# Substitutions in a nanobody against a ClTI-1-like trypsin inhibitor

The target is a ClTI-1-like trypsin inhibitor from Galeoidea, possibly a single domain: MGTVRTAPNYSSDEEPDCDDFPDLPVCPMFTKRVCGTDGMTYINRCNLCLYNWLNSAKVKIRYNGFCTKTRGEDEFY

The binder is a nanobody, which starts as: EVQLVESGGGLVQPGGSLRLSCAASGFTFSSAAIAWFRQAPGKEREGVSGINIGSGATYYADSVKGRFTISSDNAKNTVYLQMNSLRPEDTAVYYCARATPGTSGGVIYVDFDYWGKGTLVTVSS

Modelled complex:
């Protein structure tokens, strides 16, 4: 009953959902930046998928947009 | 000198099979990532399949899933594309290319920096 829920993780890691990109390894050219769990900004979600493939990495989406220099749970632009 | 050389193209009837090869040299093959692309006359180049040779992770375009299989052979520094159940719409020049990370203004993307000259596949009755 009294289920303990941790506070929402505002950097909650979201899978990039690479099945949305049926033409991989070709990615669309549009810019829609995402900030990865590795602290790097990717030009779009498709390119994060390719980066994981290229580097055998498991980077997820921390949030949409440019990564900020200061990483905090509530520091967004 | 980085080189990628495709081979194995030819004329095949619908429903037939071909195996393409991409022979690589001039870089460390065992940790590389290679993709196949194709371009039909009058159309934009499109992705077909890719393999990270070190991890074995692969991608396939939806149009080829279940029909094409990408693989590699470290002893021969070669990536293969086994193409089964070929259709006329698979007619294209097939290229292999090496994936590399790129950056622009601190923003990461994946680029393909070296390309082969291509091998023609024609599927026609």
């Amino acid at each position: 009953m009294g289920t303990v829920r941790t506070a929402p993780n505002y950097s909650s890691d979201e899978e990039p959902d690479c099945d949305d990109f049926p033409d991989l390894p070709v990615c669309p050219m549009f810019t829609k930046r995402v900030c990865g769990t590795d602290g790097m900004t990717y030009i779009n979600r498709c390119n994060l998928c390719l980066y994981n493939w290229l580097n055998s990495a498991k980077v997820k989406i921390r949030y949409n947009g440019f990564c900020t220099k200061t990483r905090g749970e509530d520091e967004f632009y | 000198e980085v080189q990628l050389v495709e081979s194995g193209g030819g004329l095949v009837q619908p429903g037939g099979s071909l195996r393409l090869s991409c022979a690589a040299s001039g870089f460390t093959f065992s940790s590389a990532a290679i993709a196949w692309f194709r371009q039909a006359p009058g159309k934009e180049r499109e992705g077909v399949s890719g393999i990270n040779i070190g991890s074995g992770a692969t991608y396939y375009a939806d149009s080829v899933k279940g029909r094409f299989t990408i693989s590699s052979d470290n002893a021969k520094n070669t990536v293969y594309l086994q193409m089964n159940s070929l259709r006329p719409e698979d007619t294209a020049v097939y290229y292999c290319a090496r994936a590399t990370p790129g950056t622009s203004g601190g923003v990461i993307y994946v680029d393909f920096d070296y390309w082969g000259k291509g091998t023609l596949v024609t599927v026609s009755s």

The site covers the target's helix from N47 to N55, a strand from M40 to Y42, and nearby loops, including P22 to V26. Numbering runs sequentially along each chain rather than following an antibody scheme.

All structures and binding effects here are computed, and none is measured. Each variant is compared with the parent sequence, the best design up to that point.

## P101V/Y109F

What do two CDR3 substitutions, P101V/Y109F, do?

Result: Predicted binding is improved, and this becomes the parent sequence. Position 101 trades the target's L54 for Y51, while binder A99 picks up L54. F109 keeps tyrosine's contact with target N47 and adds I43, a plausible partner for a ring without a hydroxyl. Either substitution could be responsible.

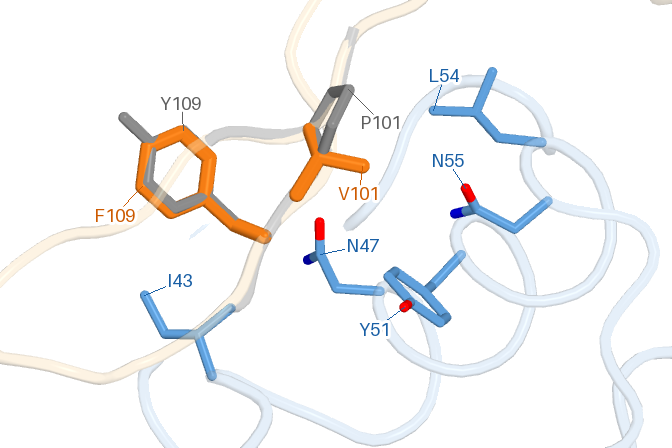
P101V/Y109F near target I43, N47, Y51 and L54, with old side chains gray, new ones orange and target residues blue. Throughout, dashed lines are the polar contacts of just the one model drawn; some don't hold up in repeat predictions, and the text doesn't count them.

## G105K/I108E

How does CDR3 take the charges of G105K/I108E?

Result: Computed binding drops sharply. G105 only grazes target F66, and lysine finds no lasting partner. E108 retains isoleucine's backbone hydrogen bonds to target T41 and I43 and its packing against M40 and Y42, but loses Y51. A carboxylate probably suits this nonpolar patch poorly, though the lysine may share the blame.

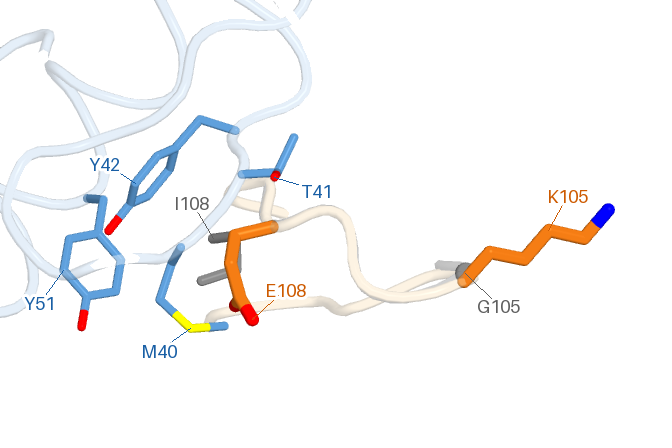
G105K/I108E, with target M40, T41, Y42 and Y51.

## Y59W/G105V

What about Y59W in CDR2 with G105V in CDR3?

Result: The variant scores far below the parent sequence. W59 meets target L24 and W53, as tyrosine does, while V105 has no stable contact and binder A99 loses W53. Crowding by tryptophan or loss of glycine's flexibility could each explain the drop.

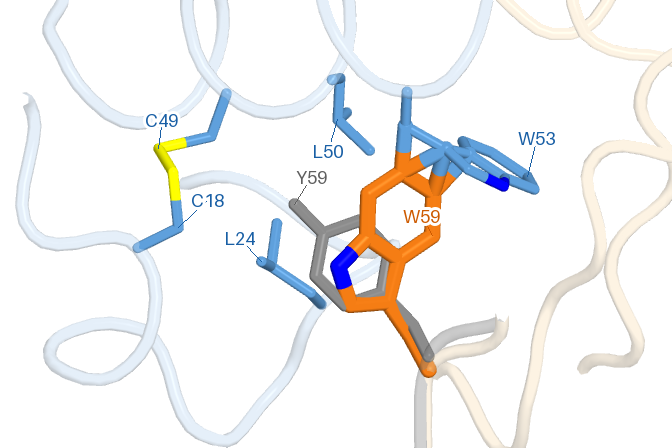
Y59W beside target L24, L50 and W53.

## V101A

What happens when V101A shortens this CDR3 side chain?

Result: Predicted binding is essentially unchanged, and valine stays. Alanine gives up target Y51 and just brushes L54. Binder A99 also loses target L54, and binder F112 loses P25. Valine's packing thus seems dispensable, which hints that Y109F mattered more in the earlier pair.

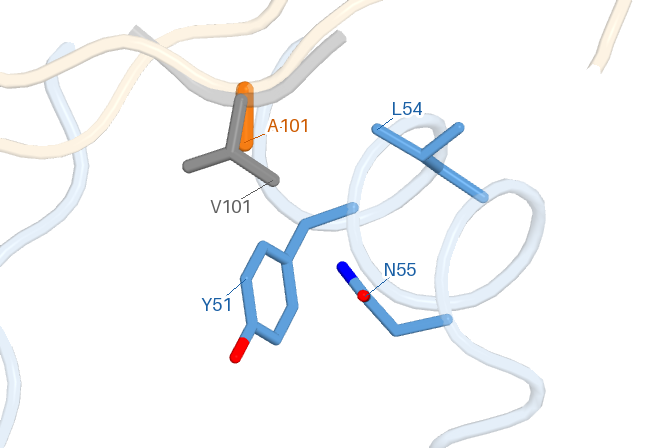
V101A near target Y51, L54 and N55.

## S31D/A99L

How does S31D in CDR1 combine with A99L in CDR3?

Result: Computed binding goes down. Neither residue at 31 keeps a contact with the target, and L99 touches the same W53 and L54 as alanine. Binder A57 exchanges its backbone hydrogen bond to target W53 for packing, and binder D62 stops packing against P22, suggesting a small shift in fit.

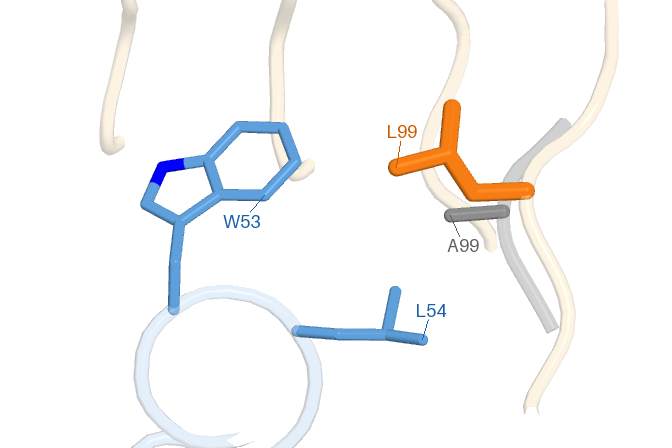
A99L beside target W53 and L54.

## Y59F/F112G

What follows from Y59F in CDR2 with F112G in CDR3?

Result: Predicted binding is greatly reduced, and the complex cannot be modelled reliably. In the parent sequence, Y59 rests against target L24 and W53, and F112 against P25. Losing an entire ring is the more drastic change, but the pair does not separate the two.

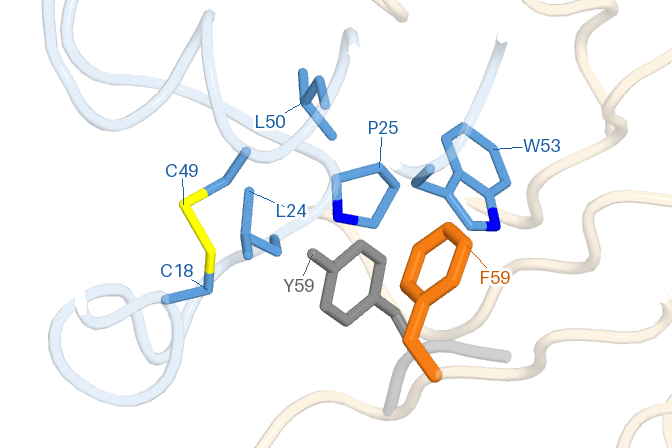
Y59F near target L24, P25 and W53, with the variant laid onto the earlier design's pose.

## Y59R/V110D

How do charges in CDR2 and CDR3, Y59R/V110D, fare?

Result: This variant scores far below its parent, with no trustworthy placement on the target. Both substitutions put charge against nonpolar surface: Y59 lies on target L24 and W53, and V110 on L50, Y51 and L54. Burying either charge could be costly.

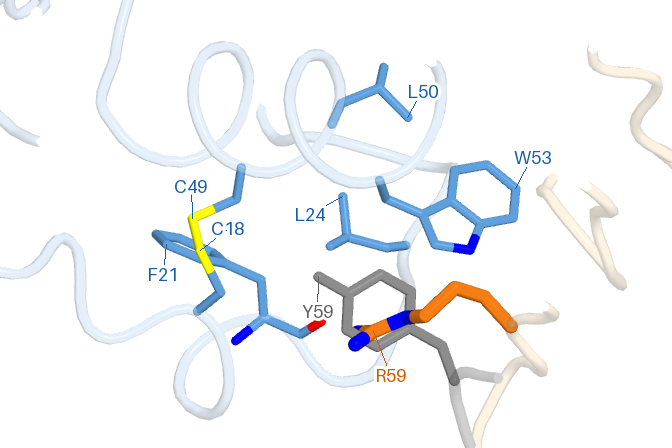
Y59R near target F21, L24 and W53.

## A99L

What does A99L do alone?

Result: It is expected to hurt binding. Leucine again reaches only alanine's partners, target W53 and L54. Binder A57 again loses its hydrogen bond to W53, and binder D62 its packing on P22. The earlier decline therefore need not involve S31D, and extra bulk here probably nudges the partners out of alignment.

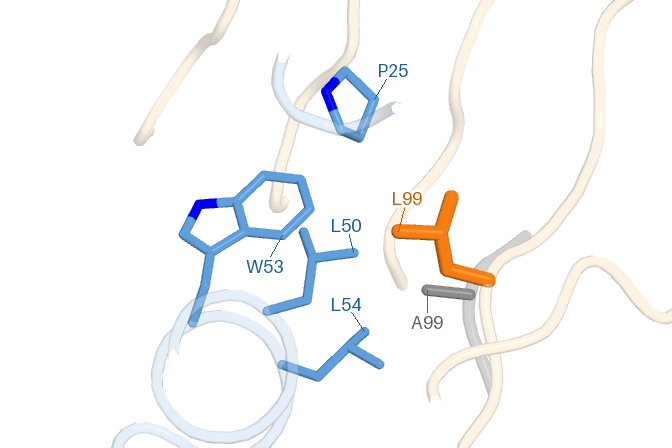
A99L with target P25, L50, W53 and L54.

## A57I

Does A57I in CDR2 make a difference?

Result: Computed binding holds roughly level, so alanine remains. Isoleucine preserves the backbone hydrogen bond to target W53 and adds packing against it. There is evidently room, but the added contact brings no clear benefit.

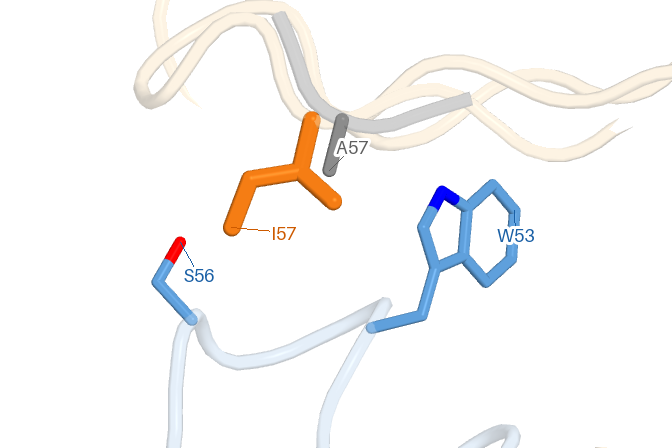
A57I beside target W53 and S56.

## V110S

What is the effect of V110S in CDR3?

Result: Predicted binding falls steeply, and no dependable binding arrangement emerges. Valine sits among target L50, Y51 and L54 while its backbone hydrogen-bonds to N47. Serine has the same backbone, so the likely cause is the loss of a branched, nonpolar side chain. Even an uncharged polar residue is poorly tolerated here.

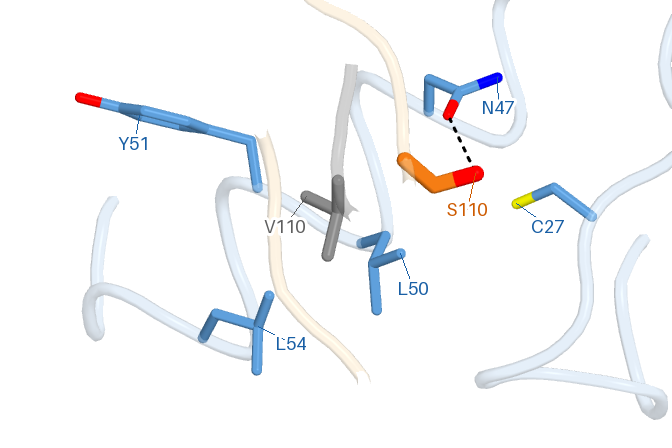
V110S with target N47, L50, Y51 and L54.

## A57W

How does a large ring at the CDR2 site, A57W, compare?

Result: It scores above the parent sequence and replaces it. Tryptophan keeps alanine's backbone hydrogen bond to target W53 and spreads over target N52, W53 and S56. That broader coverage may contribute to the gain, which comes despite binder F112 losing P25.

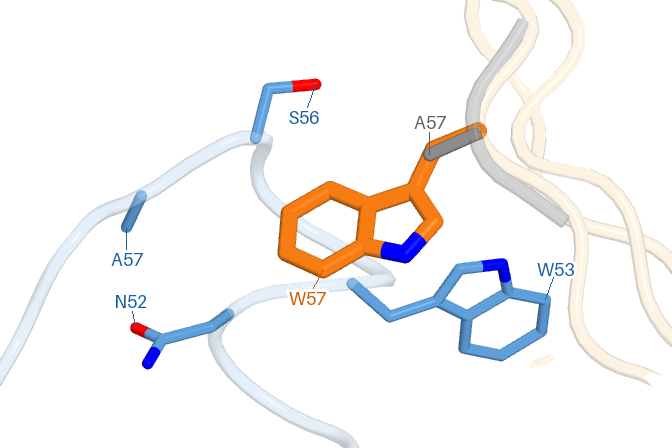
A57W beside target N52, W53 and S56.

## Y59R

What does Y59R do as a single substitution?

Result: Computed binding goes down. Arginine forms a salt bridge with target D19 and still touches W53, but gives up tyrosine's contact with L24. An exposed ion pair competes with water and may not repay the lost nonpolar packing.

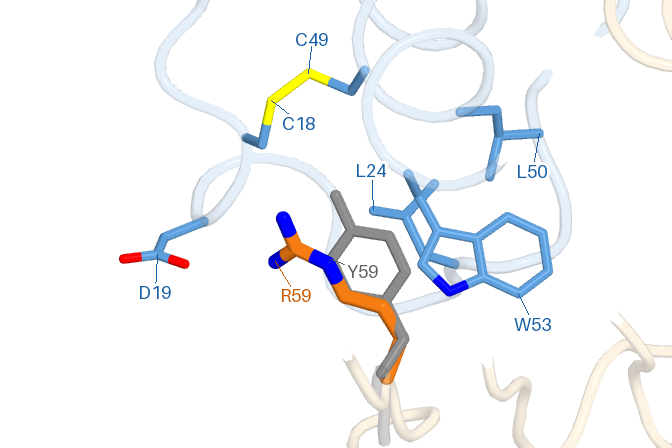
Y59R with target D19, L24 and W53.

## Y59I

And Y59I, a branched side chain in the same place?

Result: Predicted binding is improved, and the substitution is carried forward. Isoleucine packs against target P25 and W53, where tyrosine meets L24 and W53. Framework residue A61 now contacts target D23 and forms a backbone hydrogen bond with L24. The more compact side chain may let this target loop settle closer.

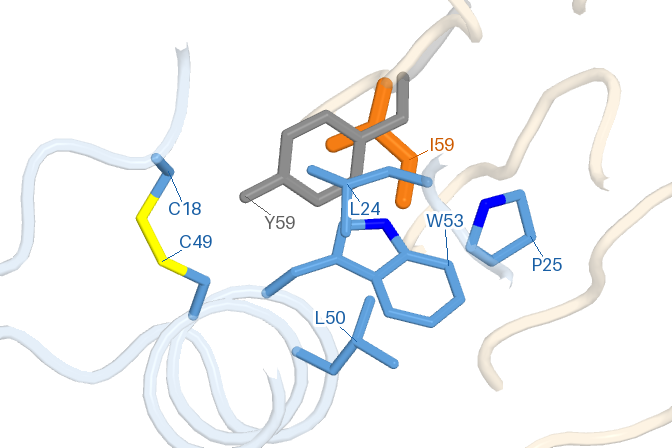
Y59I with target L24, P25 and W53.

## I51V/F112Q

What comes of pairing I51V in CDR2 with F112Q in CDR3?

Result: Predicted binding is severely reduced, leaving the binder's position uncertain. In the current parent, I51 only skims target W53, while F112 packs against it. Replacing that ring with a polar amide is the likelier culprit, although I51V could also disturb the binder's core.

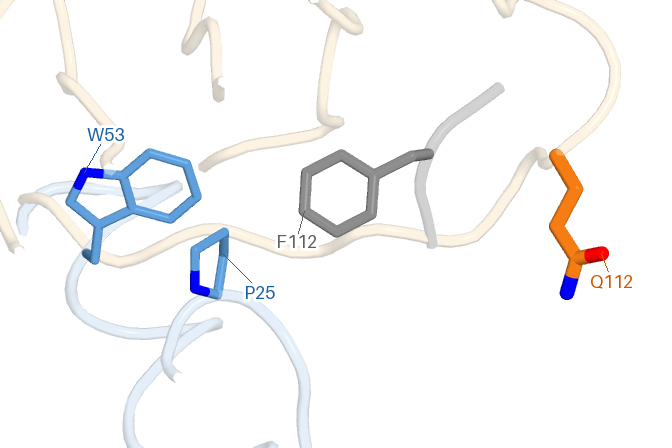
F112Q near target P25 and W53, with the variant laid onto the earlier design's pose.

## G50V/F109L

How does G50V in CDR2 work with F109L in CDR3?

Result: The pair is expected to hurt binding badly. G50 has only a glancing contact with target W53; valine packs against P25, and binder I59 gains L24. L109 hardly reaches target I43 and N47, both covered by phenylalanine. Binder A33 loses W53, binder A35 loses P25, and binder N52 loses its hydrogen bond to target S56. Crowding at 50 and thinner packing at 109 are both plausible causes.

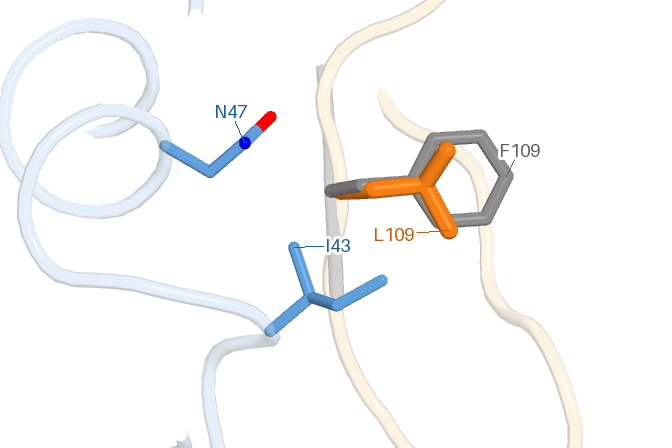
F109L beside target I43 and N47.

## W57N

What changes when W57N puts a small polar residue at this CDR2 position?

Result: Predicted binding is about the same, and tryptophan stays. Asparagine keeps the backbone hydrogen bond to target W53 but sheds the packing on target N52, W53 and S56. With I59 present the ring seems unnecessary, so its contacts alone do not explain the earlier gain.

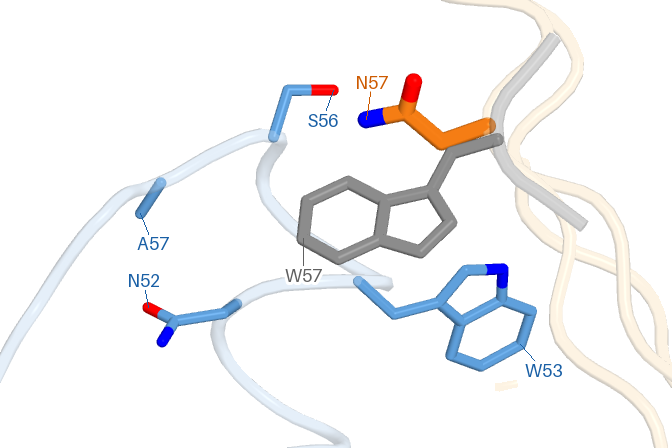
W57N beside target N52, W53 and S56.

## What this target wants

The best design carries A57W/Y59I/P101V/Y109F and scores far above the start, with a confidently predicted interface: EVQLVESGGGLVQPGGSLRLSCAASGFTFSSAAIAWFRQAPGKEREGVSGINIGSGWTIYADSVKGRFTISSDNAKNTVYLQMNSLRPEDTAVYYCARATVGTSGGVIFVDFDYWGKGTLVTVSS

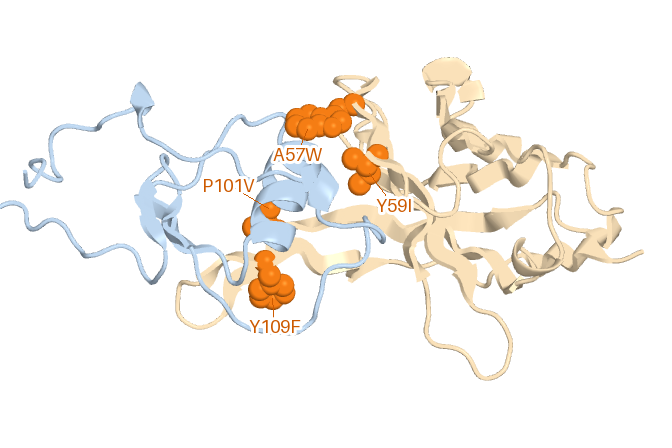
The final complex, with the target pale blue, the binder pale orange and side chains that differ from the start as orange spheres.

The predictions favor closely fitted nonpolar side chains along the target's helix. The clearest case is binder V110, against target L50, Y51 and L54, where serine is very costly. Around target W53, they favor small alanine over leucine at binder 99, and isoleucine over tyrosine or arginine at 59, even though arginine offers a salt bridge.

Along the target's strand, the favored design pairs the backbone of binder I108 with T41 and I43, flanked by nonpolar V107 and F109. Binder F112 adds a ring against target W53. Keeping I108, F109, F112 and the glycines at 50 and 105 looks prudent, though the evidence comes only from paired substitutions.

Binder positions 57 and 101 are more forgiving. Tryptophan helps at 57 in the models, but asparagine later matches it, and valine and alanine are comparable at 101. Overall, the predictions argue against polar or charged groups on the nonpolar patches, and against extra bulk where a small residue already fits.